The target is a globin domain-containing protein from Gemmatimonas.

Target sequence: MNLSAERIIRESWATLVPMRALAAQLFYTRLFEIDPSAKLLFDGKPMYVQHEKFLQTIDTLVQMLDYPPQIIEELQALSRRHVGYGVVVAHYETVGAALLWALEQGLGDQWNADVKRAWTELYLFISGVMTRTASTS

Starting binder sequence: SRALRLSLLRFLAAFHRVIRRIERRRGIRISPVERNRILGAVIERVQERNGGDEEKELDFEEAEVEALAEEELQ

Predicted complex (target, then binder):
């Protein structure tokens, strides 16, 4: 990912941070509407907990944009610890669609082709690492 | 649920109409960061009035959204 894409992601995420609880709510409502079976992977867990995990994960990855090896290491550690990682592996197209949709709603007129391309590239990198990690374990 | 997601979209549309109305009336431009700060504060207050259940369909009127947004601008 180039420096322009990294800056776009950092700036757009900073714009979203003040409404990030709503962004998480938008993401999960869209995810479960597209694929209700994804909700079964969170059975018995409060959605507040899932919203917080979403926010932490995105924030952590945005902080690590300059250090691709650290992103890979963090994603591999996540694959060992979290059922949410299994959701990404099993439903990665749906998760990506829900993420981009939630970002679009939260960014409003700041959402454009360059922002979409940057976040799409980041998500494809993340999901590729997570999918490859699941295959080798 | 679909009902919850549609109510969130209805809220966002109402909120953006409110912001544009306030900008025109006051002759100001609200930055994207400040708009989203106001958005976060307003939806929190609407959800608290509805019992705080984030999984429950939002119940609001646009006039209420405008009053709350005006409070956040002060």
């Amino acid at each position: 990912m180039n420096l322009s894409a990294e800056r776009i992601i950092r700036e757009s995420w900073a714009t979203l941070v003040p409404m990030r609880a709503l962004a998480a709510q938008l993401f999960y409502t869209r995810l479960f509407e597209i694929d209700p079976s994804a909700k079964l992977l969170f059975d018995g867990k409060p959605m507040y907990v899932q919203h917080e995990k979403f926010l932490q994960t995105i924030d952590t990855l945005v902080q690590m944009l300059d250090y691709p090896p650290q992103i890979i290491e963090e994603l591999q550690a996540l694959s060992r610890r979290h059922v949410g990682y299994g959701v990404v592996v099993a439903h990665y197209e749906t998760v990506g669609a829900a993420l981009l949709w939630a970002l679009e709603q939260g960014l409003g007129d700041q959402w454009n082709a360059d922002v979409k391309r940057a976040w799409t590239e980041l998500y494809l990198f993340i999901s590729g690492v997570m999918t490859r990690t699941a295959s080798t374990s | 649920s679909r009902a919850l997601r549609l109510s969130l979209l209805r809220f966002l549309a109402a909120f953006h109409r409110v912001i544009r109305r306030i900008e025109r009336r006051r002759g100001i431009r609200i930055s994207p960061v400040e708009r989203n700060r106001i958005l976060g504060a307003v939806i929190e207050r609407v959800q608290e009035r509805n019992g705080g259940d984030e999984e429950k369909e939002l119940d609001f009127e646009e006039a209420e959204v405008e009053a709350l947004a005006e409070e956040e601008l002060q």

All structures here are computed, and every effect on binding is a prediction that no experiment has checked.

## Step 1: H16R

The swap H16R is predicted to be strongly beneficial. In the binder's first helix, His16 has no stable partner, whereas Arg16 hydrogen-bonds to the backbone of target Gln105 and Gly106. These residues end a helix, where free carbonyl groups likely suit a long, positively charged donor. Binder Leu8 and Leu12 also gain contact with target Leu22, and binder Arg5 with target Thr29, while binder Asn36 loses its bond to target Gly106. This variant becomes the incumbent, the design that the next swaps are made on.

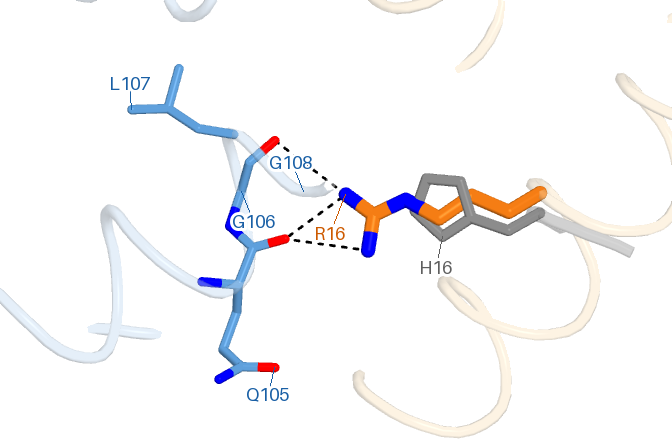
H16R beside target Gln105, Gly106, Leu107 and Gly108, with the old side chain gray, the new one orange and the target's residues blue. These views use one predicted model apiece and draw its polar contacts as dashes; the text goes by what most predictions agree on, which may be fewer bonds.

## Step 2: A3S, R16H, N36R, R37E

Together, A3S, R16H, N36R and R37E come out far behind in the prediction, and the variant cannot be placed reliably on the target. Undoing the Arg16 swap probably explains part of this. The set also replaces binder Asn36, which hydrogen-bonds to the backbone of target Thr15 and rests against target Met19. Binder Ala3 and Arg37 have little contact to lose. The incumbent stays.

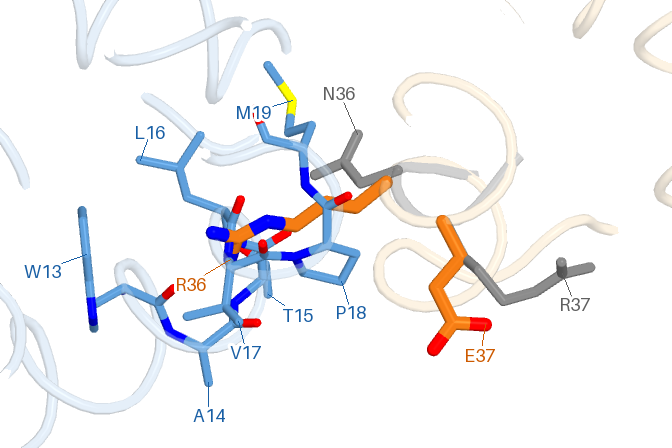
N36R and R37E, overlaid on the earlier design's pose, near target Trp13 through Met19.

## Step 3: L9I, R35N

The pair L9I and R35N is predicted to be deleterious. Binder Leu9 lies against target Trp101 and Gln105, while isoleucine reaches only Trp101. In the binder's second helix, Arg35 forms a salt bridge with target Asp109, which the short, uncharged asparagine cannot make. These contacts do not establish which swap is responsible, or whether either lost interaction is the cause. Neither swap is kept.

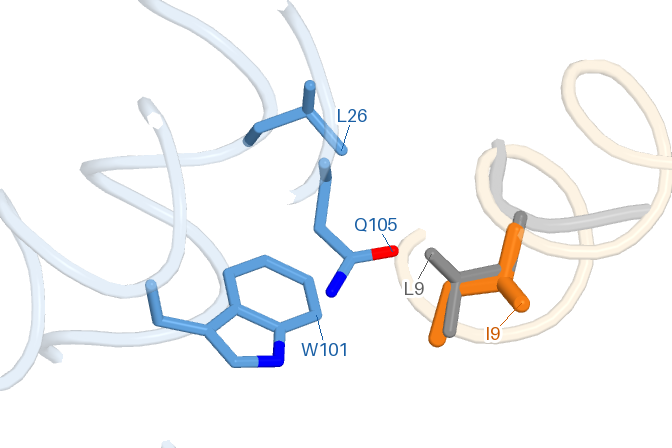
L9I with target Leu26, Trp101 and Gln105.

## Step 4: L12W, V33M, I43M, E55V

Combining L12W, V33M, I43M and E55V is predicted to be strongly deleterious, leaving no dependable bound arrangement. In the incumbent, binder Leu12 sits among target Leu22, Leu26 and Gln105, and binder Val33, Ile43 and Glu55 meet target Thr15, Leu22 and Met47, respectively. Tryptophan may be too bulky for the space around Leu12, though the other swaps could contribute. All are dropped.

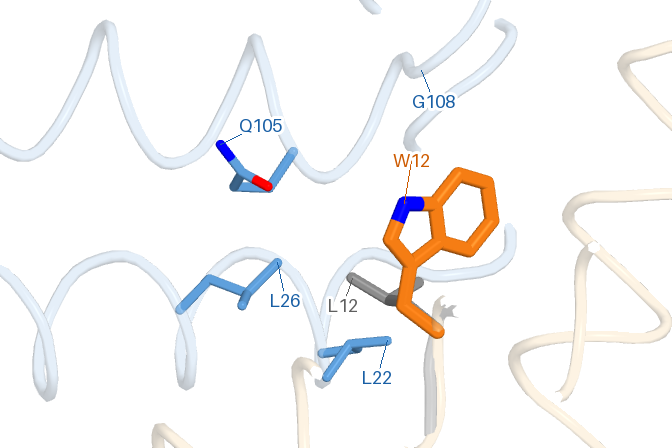
L12W, superimposed on the earlier design's pose, with target Leu22, Leu26 and Gln105.

## Step 5: L12I, Q47R

With L12I and Q47R, the design comes out ahead in the prediction. Binder Ile12 keeps the hydrophobic contact with target Leu22 and Leu26 but no longer meets Gln105. In the binder's second helix, Arg47 hydrogen-bonds to target Gln25, just as glutamine does. Isoleucine may fit the leucine patch better, but no new contact explains the gain, and neither swap can be credited alone. Both enter the incumbent.

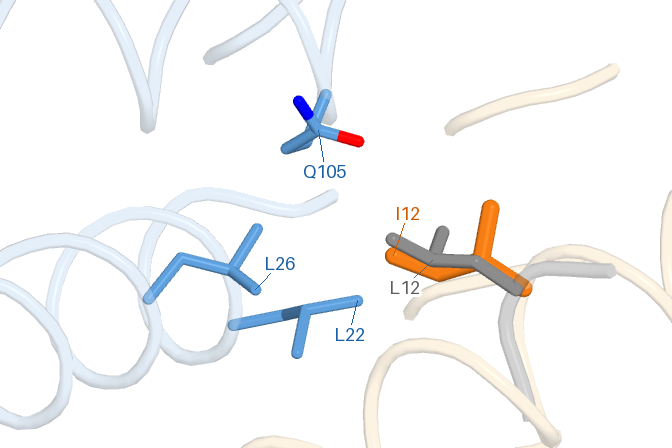
L12I next to target Leu22, Leu26 and Gln105.

## Step 6: R16E, R35M, N36S, E54M

The set R16E, R35M, N36S and E54M falls far behind in the prediction, and its position on the target is uncertain. Each swap replaces a polar side chain in use: binder Arg16 and Asn36 bond to the target's backbone, binder Arg35 pairs with target Asp109, and Glu54, in a binder loop, bonds to target His51. Glutamate seems an especially poor substitute for Arg16, since it cannot donate hydrogen bonds to carbonyls. The incumbent is unchanged.

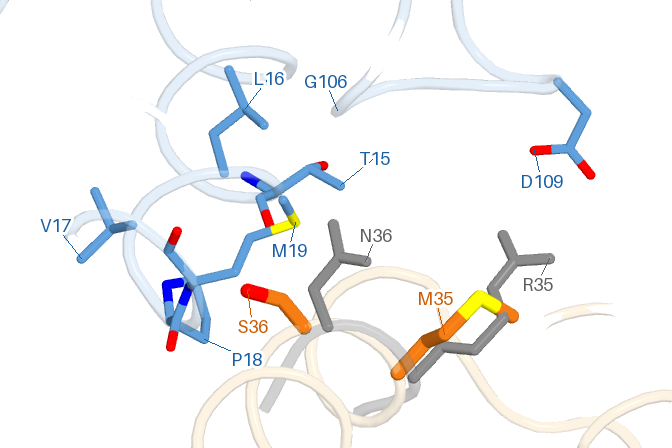
N36S and R35M, laid over the earlier design's pose, near target Thr15, Met19, Gly106 and Asp109.

## Step 7: P32M, N36F

P32M with N36F is predicted to be highly deleterious, and no convincing complex emerges. Early in the binder's second helix, Pro32 touches target Gln110, and Asn36 bonds to the backbone of target Thr15. Phenylalanine cannot make that side-chain bond and needs more room, a plausible cause that cannot be separated from the loss of proline. Both swaps are discarded.

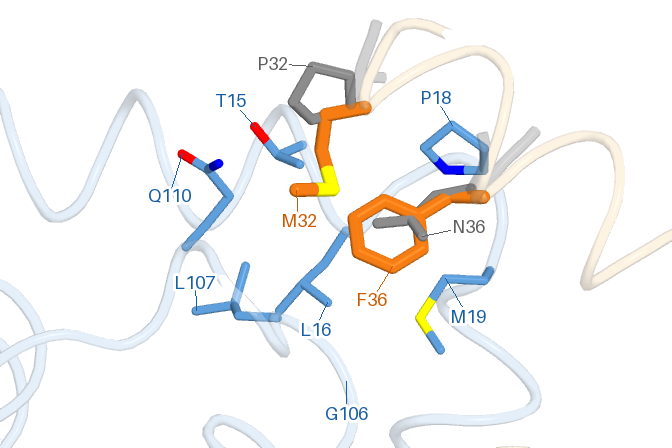
N36F and P32M with target Thr15, Met19, Leu107 and Gln110.

## Step 8: I12F

On its own, I12F comes out far behind in the prediction. Binder Ile12 nestles against target Leu22 and Leu26, but the phenylalanine variant has no trustworthy placement. Both side chains are hydrophobic, so the likely problem is the size and rigid shape of the ring. The incumbent keeps Ile12.

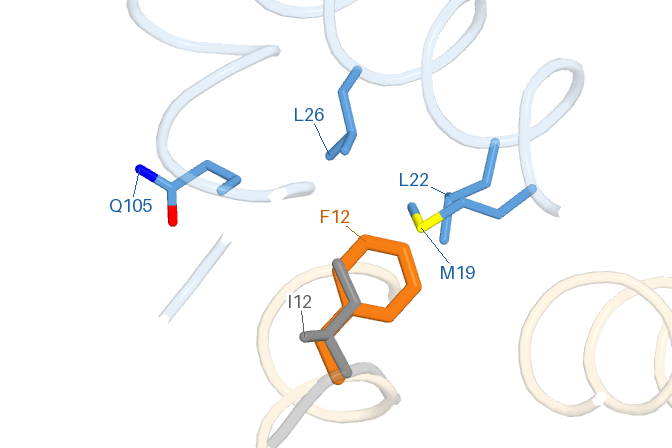
I12F, overlaid on the earlier design's pose, beside target Met19, Leu22, Leu26 and Gln105.

## Step 9: L6E, F11Y, I43L, R47N

The combination L6E, F11Y, I43L and R47N is predicted to be neutral. Binder positions 6 and 11 make no lasting contact before or after, and binder Leu43 preserves the contact with target Leu22. Binder Asn47 loses the hydrogen bond to target Gln25, suggesting that this bond is dispensable unless another swap compensates. The incumbent is retained.

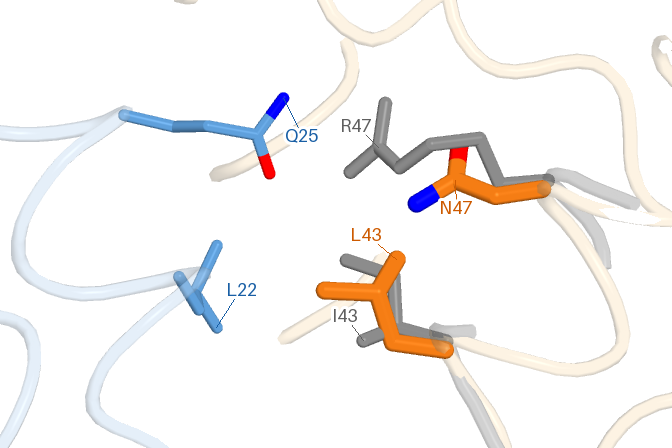
I43L and R47N with target Leu22 and Gln25.

## Step 10: I12Y

The single swap I12Y is predicted to be strongly deleterious. As with phenylalanine, the binder finds no well-defined position. Tyrosine brings a ring and a polar hydroxyl to the spot where isoleucine meets target Leu22 and Leu26, supporting the inference that this patch prefers a smaller, aliphatic partner. Binder Ile12 stays.

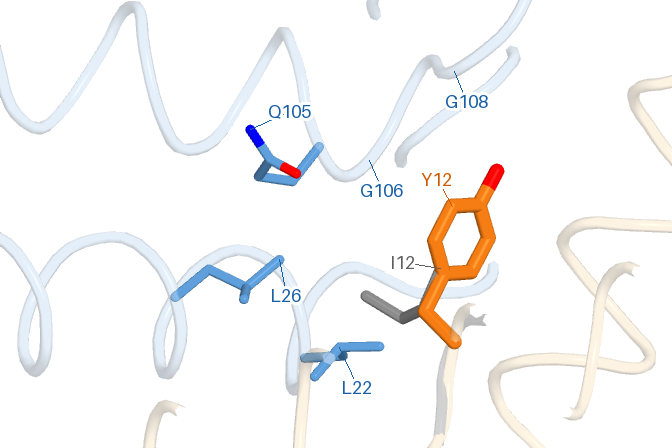
I12Y, superimposed on the earlier design's pose, near target Leu22, Leu26, Gln105 and Gly106.

## Step 11: E54T

E54T comes out about level in the prediction. In the binder's loop, threonine gives up the hydrogen bond to target His51 but keeps the one from its own backbone to target Gln25. The His51 bond therefore seems to add little, perhaps because water competes for it. The swap is not carried forward.

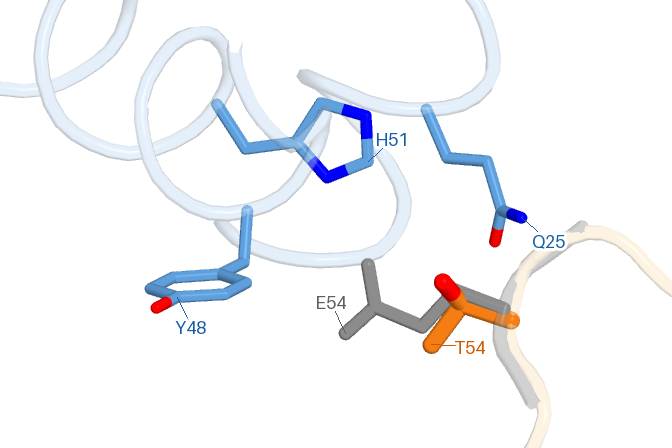
E54T with target Gln25, Tyr48 and His51.

## Step 12: L9F, R37N

Pairing L9F with R37N puts the design far behind in the prediction. Binder Phe9 loses contact with target Trp101 and only grazes Gln105, while binder Arg16 loses its bond to target Gly106. Binder Asn37, Arg5 and Leu39 now lean on target Pro18, Arg30 and Leu22, respectively, which evidently does not compensate. The ring may nudge the first helix out of place, although its effect is not isolated. The incumbent stands.

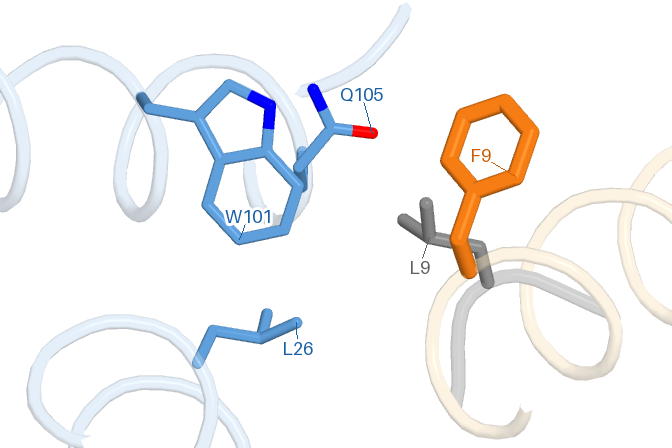
L9F beside target Leu26, Trp101 and Gln105.

## Step 13: R2P, L9E, P32Y, E55D

As a group, R2P, L9E, P32Y and E55D are predicted to be beneficial. Where binder Pro32 meets only target Gln110, Tyr32 spreads across target Thr15, Asp109 and Gln110 and hydrogen-bonds to Asp109. A ring with a hydroxyl plausibly suits this polar site. Binder Pro2 gains contact with target Glu33, binder Glu9 keeps target Trp101 but not Gln105, and binder Asp55 lets go of target Met47.

Elsewhere, binder Val33 and Leu39 pick up target Thr15 and Leu22, respectively, and binder Leu8 trades target Leu22 for Thr29. Binder Arg5 loses target Thr29, and binder Arg35 loses its salt bridge, so neither interaction lost in step 3 appears essential. No single swap can claim the gain, and all four join the incumbent.

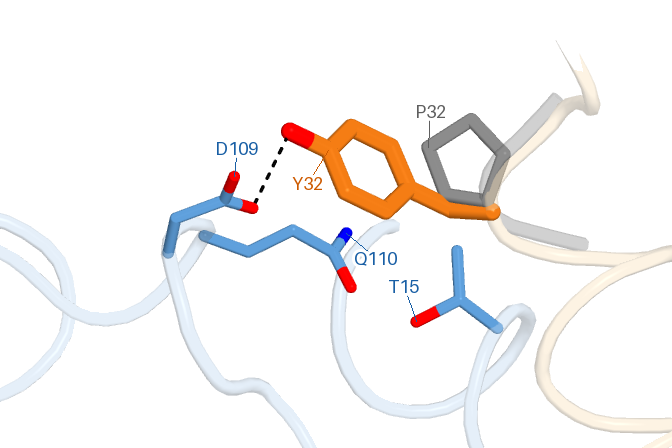
P32Y with target Thr15, Asp109 and Gln110.

## Step 14: S1N, I12W, N36F, R37I

The variant with S1N, I12W, N36F and R37I comes out far behind in the prediction, with its binding mode unresolved. Binder Ser1 and Arg37 only brush the target. The likelier causes are the rings replacing binder Ile12, against target Leu26, and binder Asn36, at the backbone of target Thr15, echoing steps 7, 8 and 10. Nothing is kept.

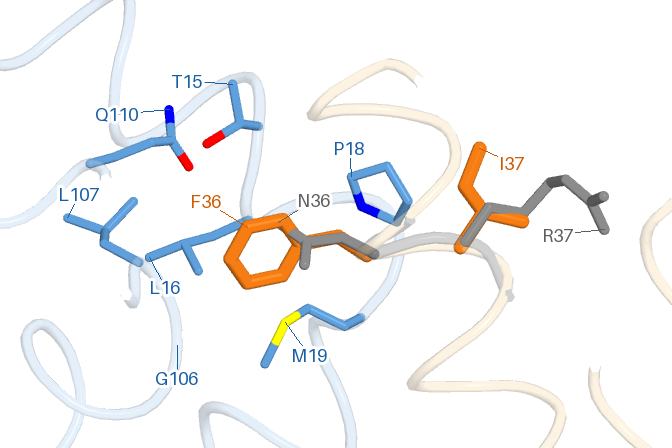
N36F and R37I, laid over the earlier design's pose, near target Thr15, Pro18 and Met19.

## Step 15: S1N, P2R, L39Y, R47E

S1N, P2R, L39Y and R47E are jointly predicted to be strongly deleterious, and the modeled complex is unreliable. Binder Leu39 fits against target Met19 and Leu22, where tyrosine may be too large or polar. The set also replaces binder Pro2, beside target Glu33, and binder Arg47, bonded to target Gln25, so the cause stays open. The incumbent remains.

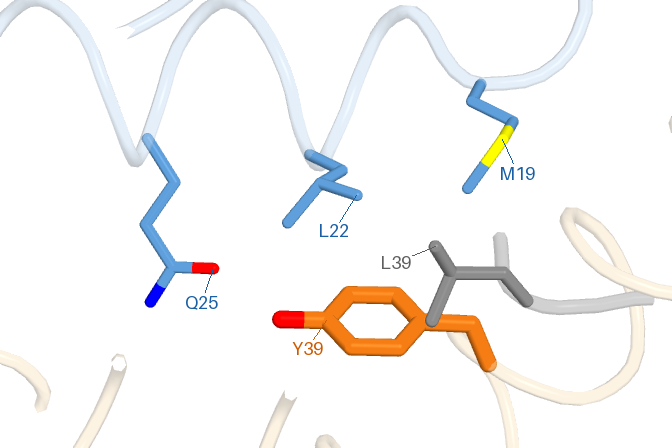
L39Y with target Met19, Leu22 and Gln25.

## Step 16: L8D, R20L

L8D plus R20L lands far behind in the prediction, without a credible bound position. Binder Leu8 covers target Gln25, Leu26 and Thr29, whereas binder Arg20 has no regular partner. The probable cost is putting a short, charged aspartate where a hydrophobic side chain sits against the target helix. Neither swap is adopted.

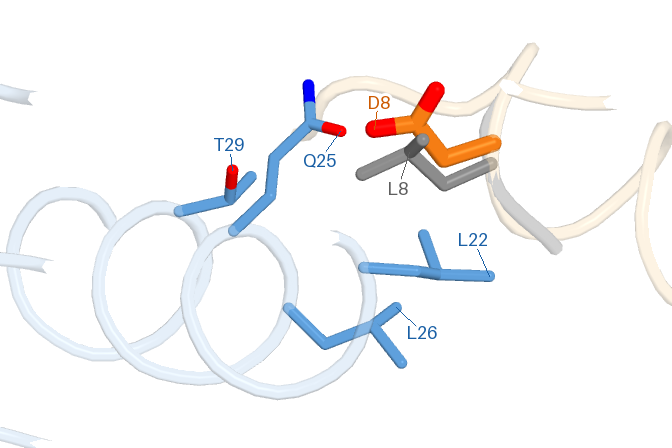
L8D, overlaid on the earlier design's pose, beside target Leu22, Gln25, Leu26 and Thr29.

## Step 17: R5L, L39V, G40S, R47K

Taken together, R5L, L39V, G40S and R47K are predicted to be neutral. Binder Arg5 forms a salt bridge with target Glu33 but lies near the like charge of target Arg30. Leucine removes both attraction and repulsion while touching target Thr29, Arg30, Glu33 and Trp101, so the effects may cancel. Binder Val39 and Lys47 keep their predecessors' partners, and binder Ser40 settles against target Met19. The incumbent holds.

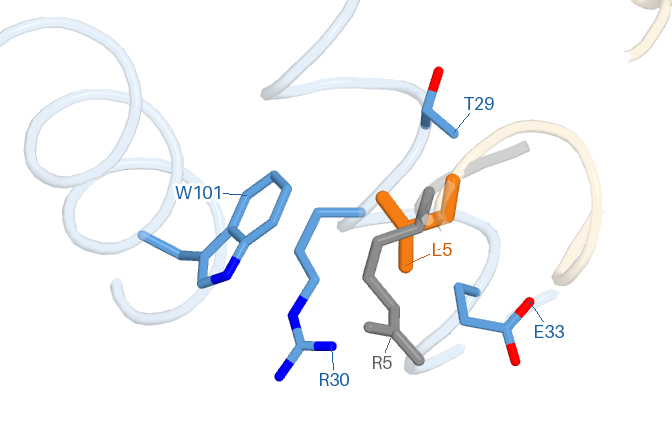
R5L with target Thr29, Arg30, Glu33 and Trp101.

## Step 18: L8R, E54D

The swaps L8R and E54D are predicted to be highly deleterious, and no clear docking arrangement remains. Binder position 54 tolerates threonine, so suspicion falls on replacing binder Leu8 against target Gln25, Leu26 and Thr29. Alongside step 16, this suggests that neither charge suits the site, though each comes with a second swap. Both swaps are dropped.

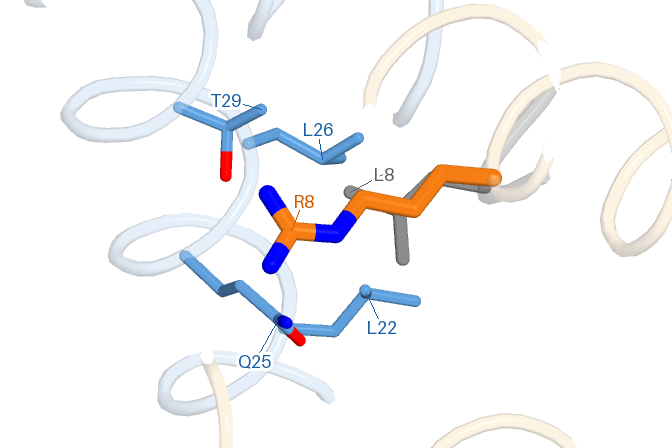
L8R, superimposed on the earlier design's pose, near target Leu22, Gln25, Leu26 and Thr29.

## The overall best design

The incumbent from step 13 ranks highest and comes out far ahead of the start in the prediction. It carries R2P, L9E, L12I, H16R, P32Y, Q47R and E55D.

Final binder sequence: SPALRLSLERFIAAFRRVIRRIERRRGIRISYVERNRILGAVIERVRERNGGDEDKELDFEEAEVEALAEEELQ

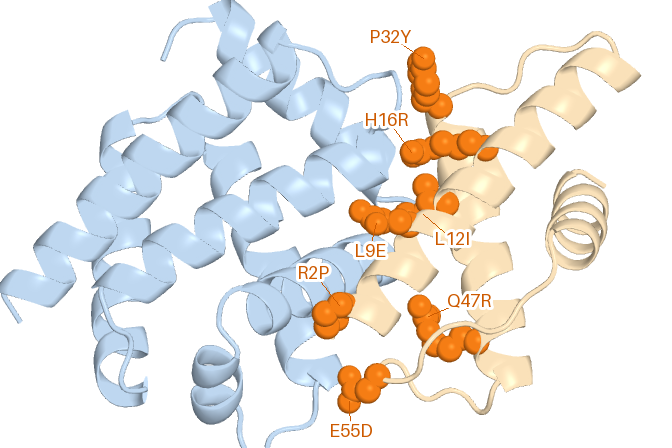
The whole final complex, with the target pale blue, the binder pale orange and side chains that differ from the start as orange spheres.

## What the target wants from a binder

The predictions favor an aliphatic core, with binder Leu8, Ile12, Leu39 and Ile43 covering the patch around target Met19, Leu22 and Leu26. Around it they favor hydrogen-bond donors for the target's backbone. Binder Arg16, reaching target Gln105 and Gly106, has the clearest support, while the case for binder Asn36 at target Thr15 rests on combined swaps. Binder Tyr32 at the target's Asp109 loop also belongs to a favorable combination. Binder positions 5, 47 and 54 appear more permissive, and similar aliphatic residues seem acceptable at 39 and 43.

The firmest predicted liability is an aromatic ring at binder position 12. With less certainty, because other swaps accompany them, the predictions also disfavor a charge at binder position 8, rings at 9, 36 or 39, and an acid at 16.